Researcher: The target is a bacterial CdiI immunity protein domain-containing protein, possibly just one domain of it.

Target sequence: MHADSLARELAGLISDYLVGELDFGSFEQAFVGLTWNAHQLGDASLDEVVKDIEHALVQSRAHVFNETEFRRWLTDALHKLAVRT

Starting nanobody sequence: EVQLVESGGGLVQTGDSLRLSCAASGSGVFILLEAWFRQAPGKQRELVARVTATGILRYADFAKVRFTISRDTAKQTVYLQMSSLRPEDTAVYYCAVKTLDGWYWGQGTQVTVSS

Predicted complex (target, then binder):
């Protein structure tokens, strides 16, 4: 899988969450399945986005982030992914 | 910036089919979903159908059986296939896209269905 293809799939996944088509658990499950091996692509900007989302998931599970903060992190991630194209 | 241009509207008779097209242009903006809305005289604008970035489709109840939304990503075009048209489908139909900055709207195309 090319880094650009993964970035597009990840942007779509984030978009589905933000428009209400996915709940938190479904998003997390799909994100892990999509990105578990992303580091091996060697794309630093994509790695940064993946790590940001991982952090947001951890903080949300720990109840450190509320929904507004989680959505802000996802929005920022989507902006970074959109710049690639 | 996203610019949207609808086409395909017109005057048809009850029972006819009609295909609306929406050509999108612009860059630098991620589109979260694409949609068709309609507005009849004296009524509020209402959703007809939408498709997400990953292809998830949703339809208004009145459209579920008779209308189909589809997307041609290569042409940056969204379609609304309308069949079994009725006089109550008479409206201006608007193409719309939702972005992180909000909604962008086309100018609309008139659909008039006579008995």
């Amino acid at each position: 899988m090319h880094a650009d293809s993964l970035a597009r799939e990840l942007a779509g996944l984030i978009s589905d969450y933000l428009v209400g088509e996915l709940d938190f658990g479904s998003f997390e499950q799909a994100f892990v399945g999509l990105t578990w091996n992303a580091h091996q692509l060697g794309d630093a900007s994509l790695d940064e986005v993946v790590k940001d989302i991982e952090h947001a998931l951890v903080q949300s599970r720990a109840h450190v982030f509320n929904e507004t903060e989680f959505r802000r992190w996802l929005t920022d991630a989507l902006h970074k992914l959109a710049v690639r194209t | 910036e996203v610019q949207l241009v609808e086409s395909g509207g017109g005057l048809v008779q009850t029972g006819d089919s009609l295909r609306l097209s929406c050509a999108a242009s612009g860059s630098g903006v991620f589109i979260l979903l694409e949609a068709w809305f309609r507005q009849a005289p004296g009524k509020q604008r209402e959703l007809v159908a939408r498709v997400t970035a990953t292809g998830i489709l949703r339809y208004a109840d009145f459209a579920k059986v008779r209308f189909t939304i589809s997307r041609d990503t290569a042409k940056q075009t969204v379609y609304l296939q309308m069949s079994s048209l009725r006089p109550e489908d008479t409206a201006v139909y608007y193409c719309a896209v939702k972005t992180l900055d909000g909604w962008y709207w086309g100018q609309g195309t008139q659909v008039t269905v006579s008995s």

How does the starting design sit?

Modeller: All structures and binding effects here are computed, not measured. Numbering runs sequentially along each chain. From the binder's CDR1, F30 lies against target A11, S15 and L78, L32 touches S15 and V19 and makes a backbone hydrogen bond to S15, and L33 rests on V19.

In CDR2, T52 and T54 hydrogen-bond to target D16, with T54 also touching G12. Binder R50 and R58 form salt bridges with the target's loop residue E21, which I56 leans against. From CDR3, L100 meets target T75, L78 and H79 on a helix.

Researcher: Does R58->Y/L100->M make this a better binder?

Modeller: No, it is predicted to be much worse, and the starting design remains the parent. Tyrosine lacks the charge that pairs R58 with target E21, and methionine replaces the branched leucine against T75, L78 and H79. The variant has no reliable pose, so its contacts are unknown and neither substitution can be singled out.

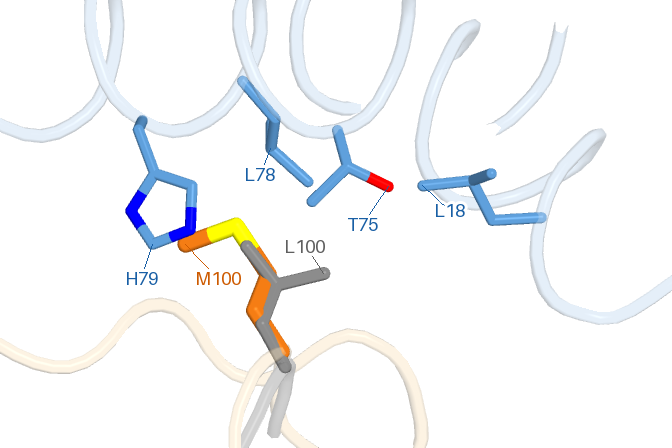
L100->M beside target L18, T75, L78 and H79, with the old side chain gray, the new one orange and target residues blue. The close-ups each come from a single predicted structure, whose polar contacts are dashed; some don't hold up in repeat predictions, and the text doesn't count them.

Researcher: Is predicted binding lower or higher after F30->I/L32->M?

Modeller: Higher, and this variant becomes the parent. I30 gives up target A11 and S15, keeps L78 and reaches L81 and A82. M32 loses the backbone hydrogen bond but adds target L18 and L78 to S15 and V19, plausibly because its long, flexible chain fits among these hydrophobic residues. CDR2 also gains: T52 touches target E21, A53 meets G12, and T54 forms a backbone hydrogen bond with D16. The credit belongs to the pair.

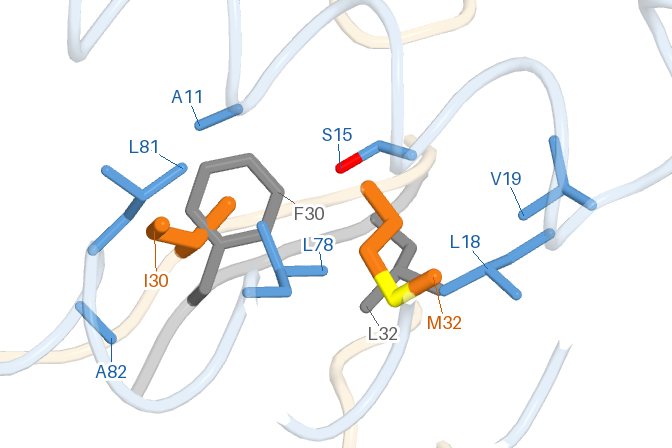
F30->I/L32->M with target A11, S15, L18, V19, L78, L81 and A82.

Researcher: What is the expected effect of G28->V/L33->Y?

Modeller: It is expected to diminish binding greatly. G28 only grazes target A82 and T85, and valine finds no lasting contact. Y33 still rests on target V19, but binder A53 leaves G12 and T54 loses its backbone bond to D16. Extra bulk in CDR1 may shift the binder enough to disturb CDR2.

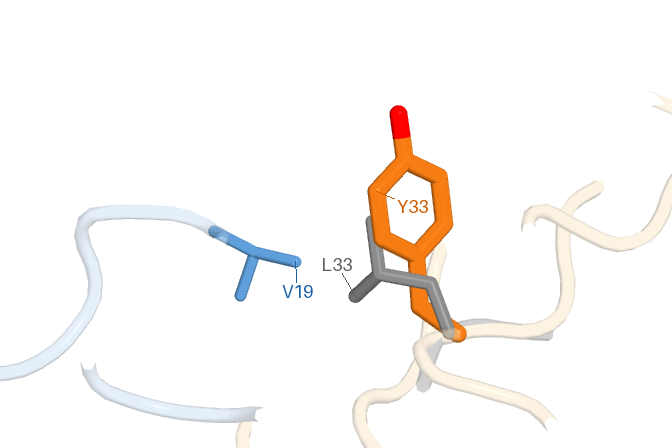
L33->Y next to target V19.

Researcher: Is binding preserved in the R58->Y/L100->D variant?

Modeller: No, predicted binding is sharply reduced, and no dependable pose emerges. The substitutions remove R58's charge from beside target E21 and put a carboxylate where L100 covers T75, L78 and H79. Burying a charge against leucine is usually costly, though either change could be responsible.

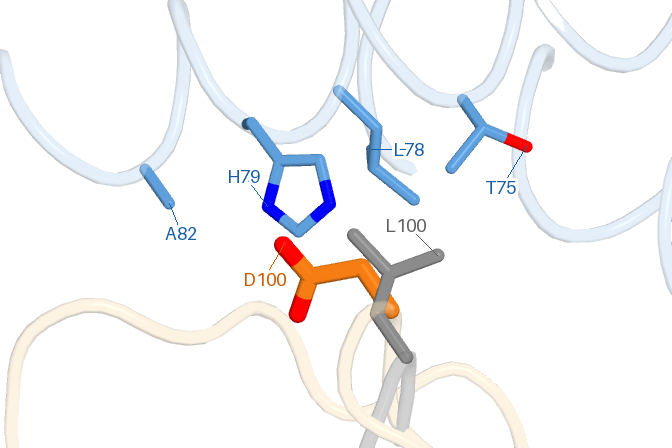
L100->D with target T75, L78, H79 and A82.

Researcher: Does I30->V/L33->Q improve the binder?

Modeller: No, it is modelled as worse. The shorter V30 keeps target L78 and A82 but no longer reaches L81. Q33 stays on target V19, offering a polar amide to a nonpolar side chain. Binder A53 gains a backbone hydrogen bond to D16, which apparently cannot offset the poorer hydrophobic fit.

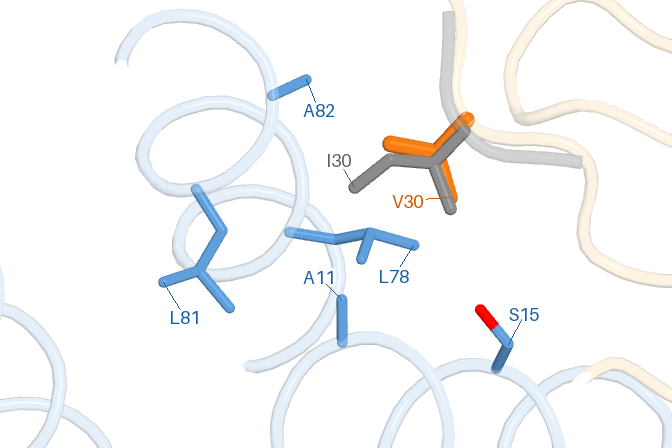
I30->V with target A11, S15, L78, L81 and A82.

Researcher: Is binding lower or higher with L33->W alone?

Modeller: Far lower in the prediction, with no convincing pose. Leucine's only partner there is target V19, and tryptophan's broad, rigid ring system is probably too large for the space beside it.

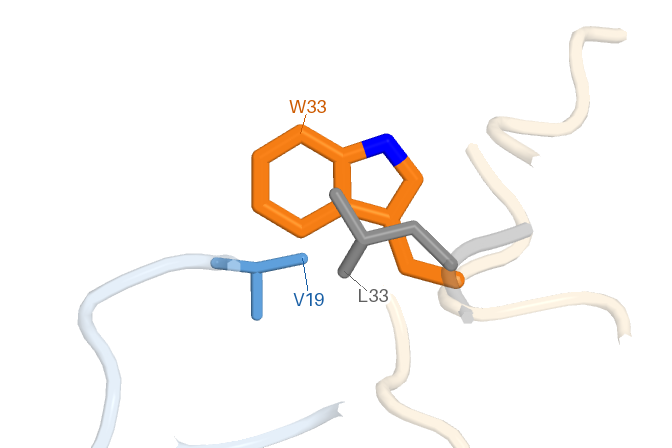
L33->W next to target V19.

Researcher: What should I expect from G28->T/L33->Y?

Modeller: A large drop in predicted binding. T28 brushes target A82 and T85 just as glycine does, and Y33 remains on V19. Once more, binder A53 loses G12 and T54 loses its backbone bond to D16. The recurrence points toward the shared tyrosine, especially given the tryptophan result, although both tyrosine variants also give up glycine's flexibility at 28.

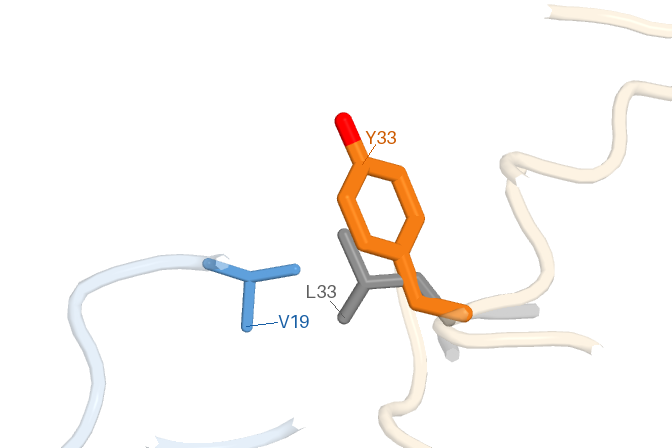
L33->Y beside target V19.

Researcher: Does binding survive T52->P/A53->W?

Modeller: It is predicted to fall steeply, and the binder cannot be placed with confidence. In the parent, T52 hydrogen-bonds to target D16 and touches E21, while A53 sits against G12. Proline removes the hydroxyl and constrains the loop, and tryptophan may crowd the target helix.

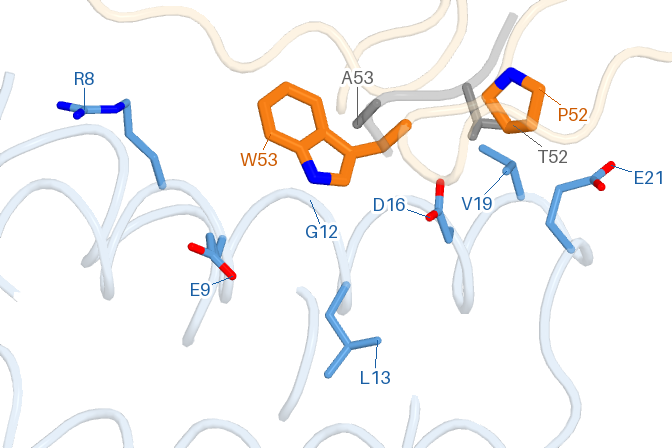
T52->P/A53->W with target R8, E9, G12, L13, D16, V19 and E21.

Researcher: Does I30->Y make a better binder?

Modeller: Yes, by prediction, and it becomes the parent. Y30 trades target L81 and A82 for A11 and S15, keeps L78, and hydrogen-bonds to the backbone of G12. Its ring thus covers the same residues as the original phenylalanine, with a polar anchor added. That seems to outweigh losing binder A53's contact with G12 and T54's backbone bond to D16, so those losses alone need not be damaging.

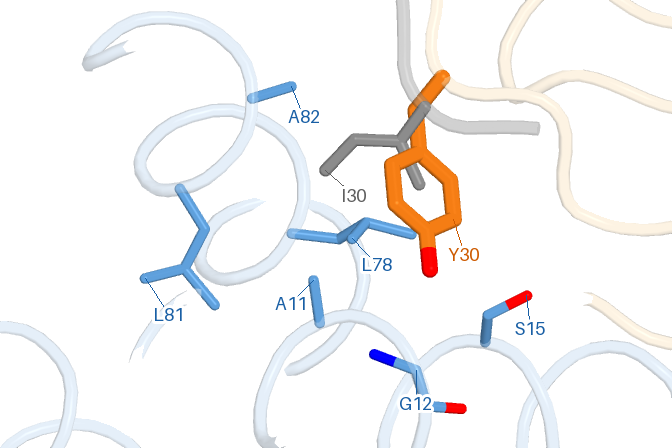
I30->Y with target A11, G12, S15, L78, L81 and A82.

Researcher: Is binding lower or higher after I56->K/L100->Y?

Modeller: Lower, as computed. K56 still touches target E21 and adds a salt bridge to D16. Y100 keeps T75, L78 and H79 and gains a hydrogen bond to H79. The only loss is binder R58's packing against E21, so the contacts do not readily explain the result. New polar bonds may fail to repay the cost of shedding water.

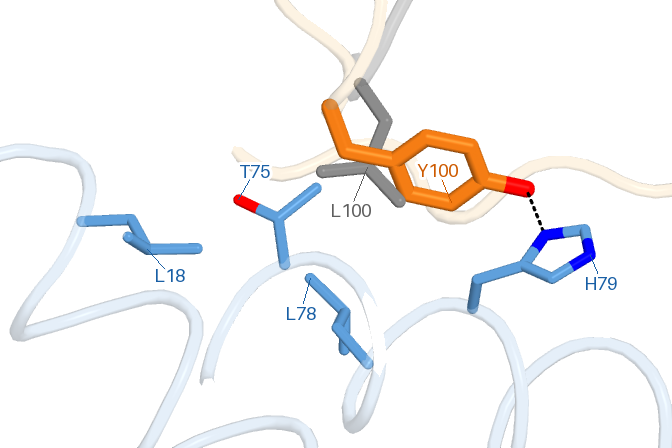
L100->Y with target L18, T75, L78 and H79.

Researcher: What is the expected effect of Y30->H/M32->V?

Modeller: Binding is expected to weaken severely, with no trustworthy pose. Both side chains get shorter. Histidine may not reach the target G12 backbone as tyrosine does, and valine probably cannot span S15, L18, V19 and L78 like methionine.

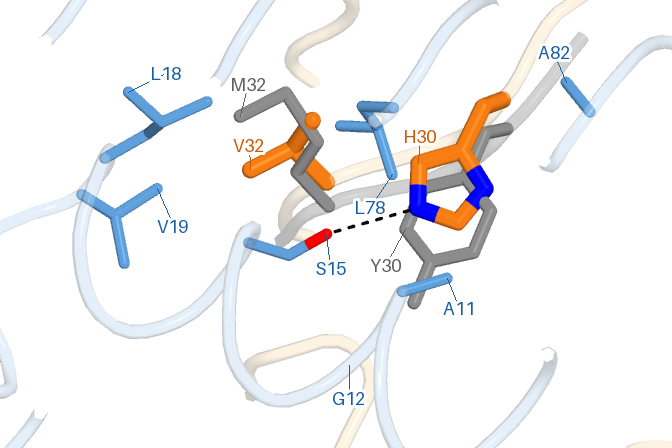
Y30->H/M32->V with target A11, G12, S15, L18, V19, L78 and A82.

Researcher: Is binding preserved with Y30->R/R50->L?

Modeller: No, it is predicted to be greatly reduced, and the pose is unresolved. Arginine brings a charge to where the tyrosine ring lies on target A11, S15 and L78, while leucine cannot replace R50's salt bridge to E21. Either mismatch could account for it.

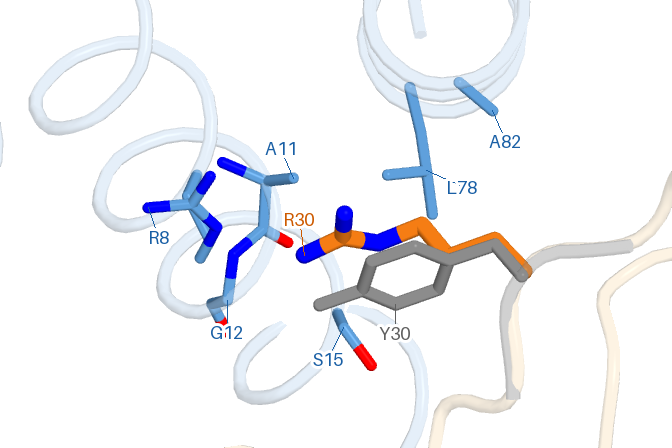
Y30->R, with the variant laid onto the earlier design's pose, beside target R8, A11, G12, S15, L78 and A82.

Researcher: Does M32->F/R58->K make the binder better?

Modeller: No, the prediction is far worse and gives no settled pose. Phenylalanine is hydrophobic but may be too rigid for methionine's place among target S15, L18, V19 and L78. Lysine keeps the charge that R58 offers E21, but has less reach and lacks arginine's forked bonding group. Keeping the chemical class at both positions does not appear sufficient.

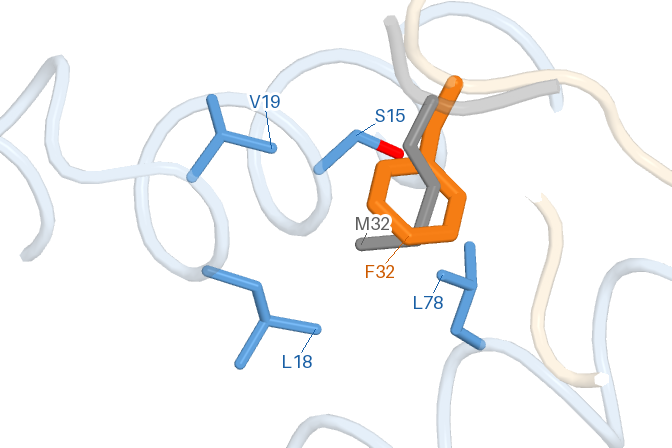
M32->F with target S15, L18, V19 and L78.

Researcher: Is predicted binding lower or higher after A53->S?

Modeller: Neither; it is essentially the same, and the parent stays. Alanine only skims target S15, and serine skims G12 and S15 without forming a hydrogen bond. Binder M32 loses target L78, at no evident net cost. This peripheral position seems to tolerate either small residue.

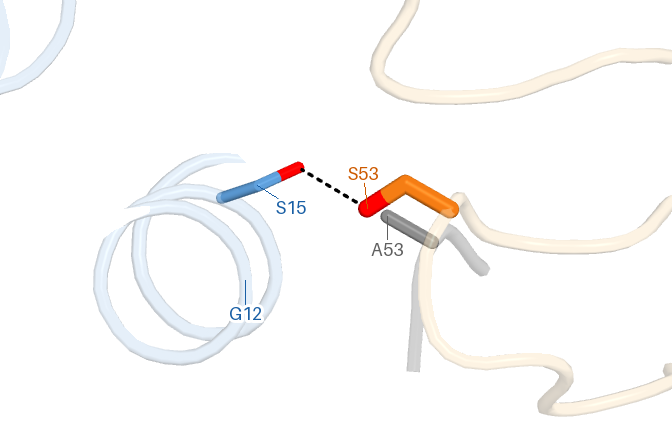
A53->S with target G12 and S15.

Researcher: What effect is expected from L33->I/A53->S?

Modeller: It is expected to enhance binding, and both substitutions enter the parent. I33 rests on target V19 as leucine does, and S53 remains in slight contact with G12 and S15. Binder K98 in CDR3 now also meets V19, while M32 loses L78 and R58 loses its packing on E21 but keeps the salt bridge. Since serine alone is neutral, the gain probably comes from isoleucine, perhaps with serine's help. Its branching may improve the fit around V19 without adding bulk.

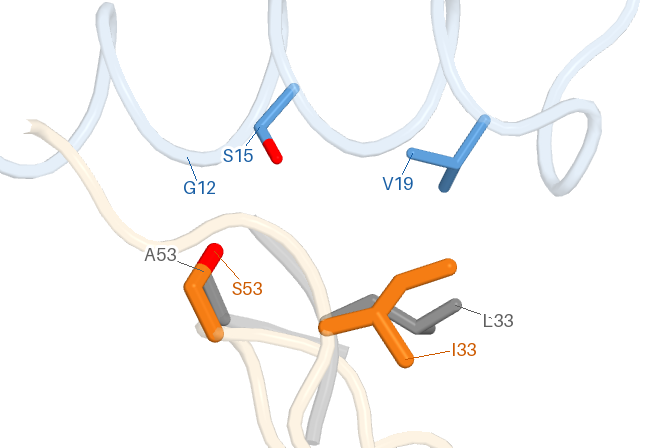
L33->I/A53->S with target G12, S15 and V19.

Researcher: Is binding preserved with R58->Y by itself?

Modeller: No, predicted binding is reduced. The salt bridge to target E21 disappears and tyrosine makes no stable contact in its place, which a new hydrogen bond from binder S53 to target S15 does not make up for. This isolates R58's value and suggests that its loss contributes in the earlier pairs containing Y58.

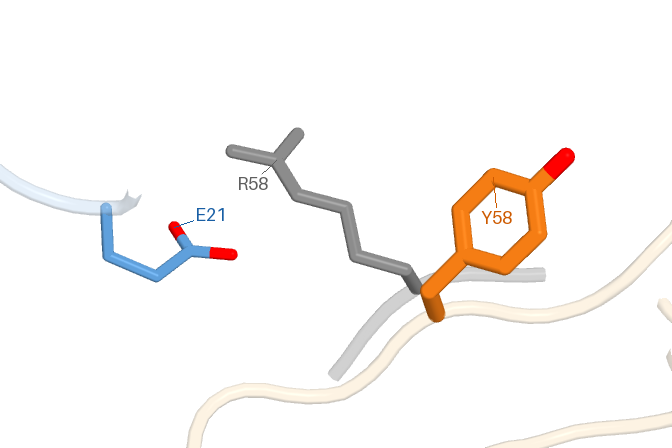
R58->Y next to target E21.

Researcher: Does R50->G/T54->R give a better binder?

Modeller: No, a much worse one in the model. G50 has no side chain to bridge to target E21. R54 keeps G12 and D16, adds L13, and turns threonine's hydrogen bond with D16 into a salt bridge, while binder T52 gains a hydrogen bond to D16. Those gains make the loss of R50 the likelier cause, though it is not isolated.

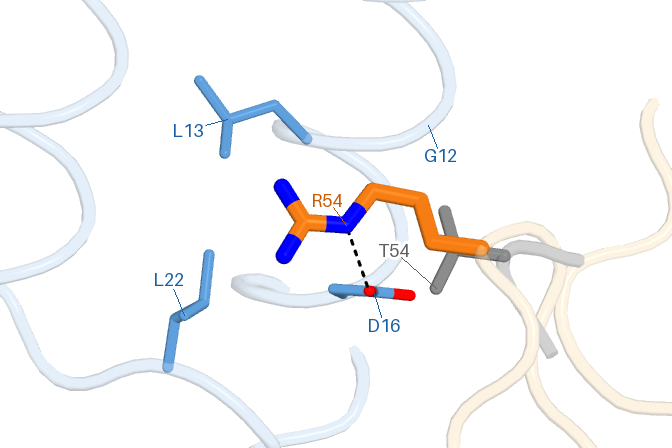
T54->R with target G12, L13, D16 and L22.

Researcher: Is binding lower or higher after M32->I/L100->P?

Modeller: Much lower by prediction, without a credible pose. Isoleucine has less reach than the methionine lying across target S15, L18 and V19. Proline cuts back the side chain on T75, L78 and H79 and may bend CDR3. The two effects cannot be separated.

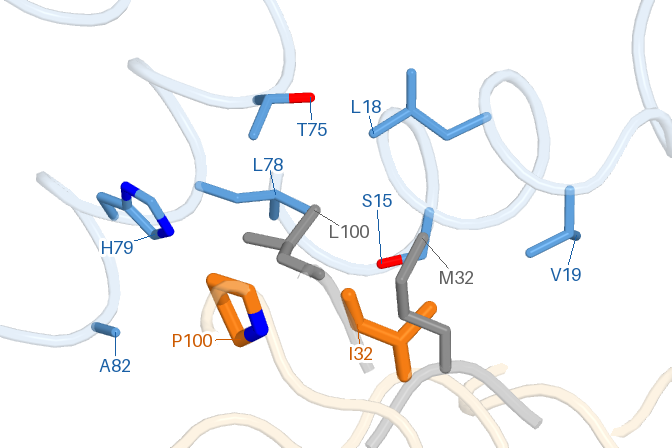
M32->I/L100->P with target S15, L18, V19, T75, L78, H79 and A82.

Researcher: Which design is best overall?

Modeller: The one carrying F30->Y/L32->M/L33->I/A53->S. It is predicted to bind far better than the start, with a confidently modelled interface.

Final sequence: EVQLVESGGGLVQTGDSLRLSCAASGSGVYIMIEAWFRQAPGKQRELVARVTSTGILRYADFAKVRFTISRDTAKQTVYLQMSSLRPEDTAVYYCAVKTLDGWYWGQGTQVTVSS

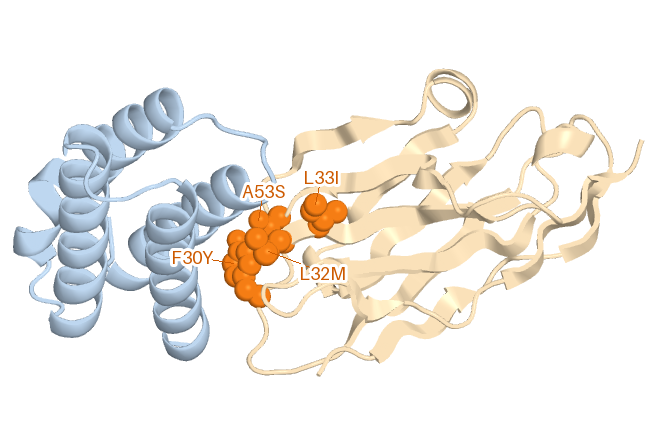
The whole final complex, with the target pale blue, the binder pale orange and side chains that differ from the start as orange spheres.

Researcher: What does this target want from a binder?

Modeller: The predictions favor closely fitted, mostly hydrophobic side chains on its helices. Binder position 30 suits tyrosine, covering target A11, S15 and L78 and bonding to the G12 backbone. Position 32 suits flexible methionine across S15, L18 and V19. Position 33 suits compact isoleucine on V19, with binder K98 alongside. Leucine at 100 serves T75, L78 and H79, although its replacements appear only in pairs.

On the acidic side, the predictions favor arginines at binder 50 and 58 for target E21, with I56 beside them, T54 bonding to D16, and a small residue at 53. They argue against large aromatics at 33, prolines at 52 or 100, charges at 30 or 100, and giving up an E21 salt bridge for new bonds elsewhere. Apart from W33 and Y58, those warnings rest on paired substitutions and are less certain.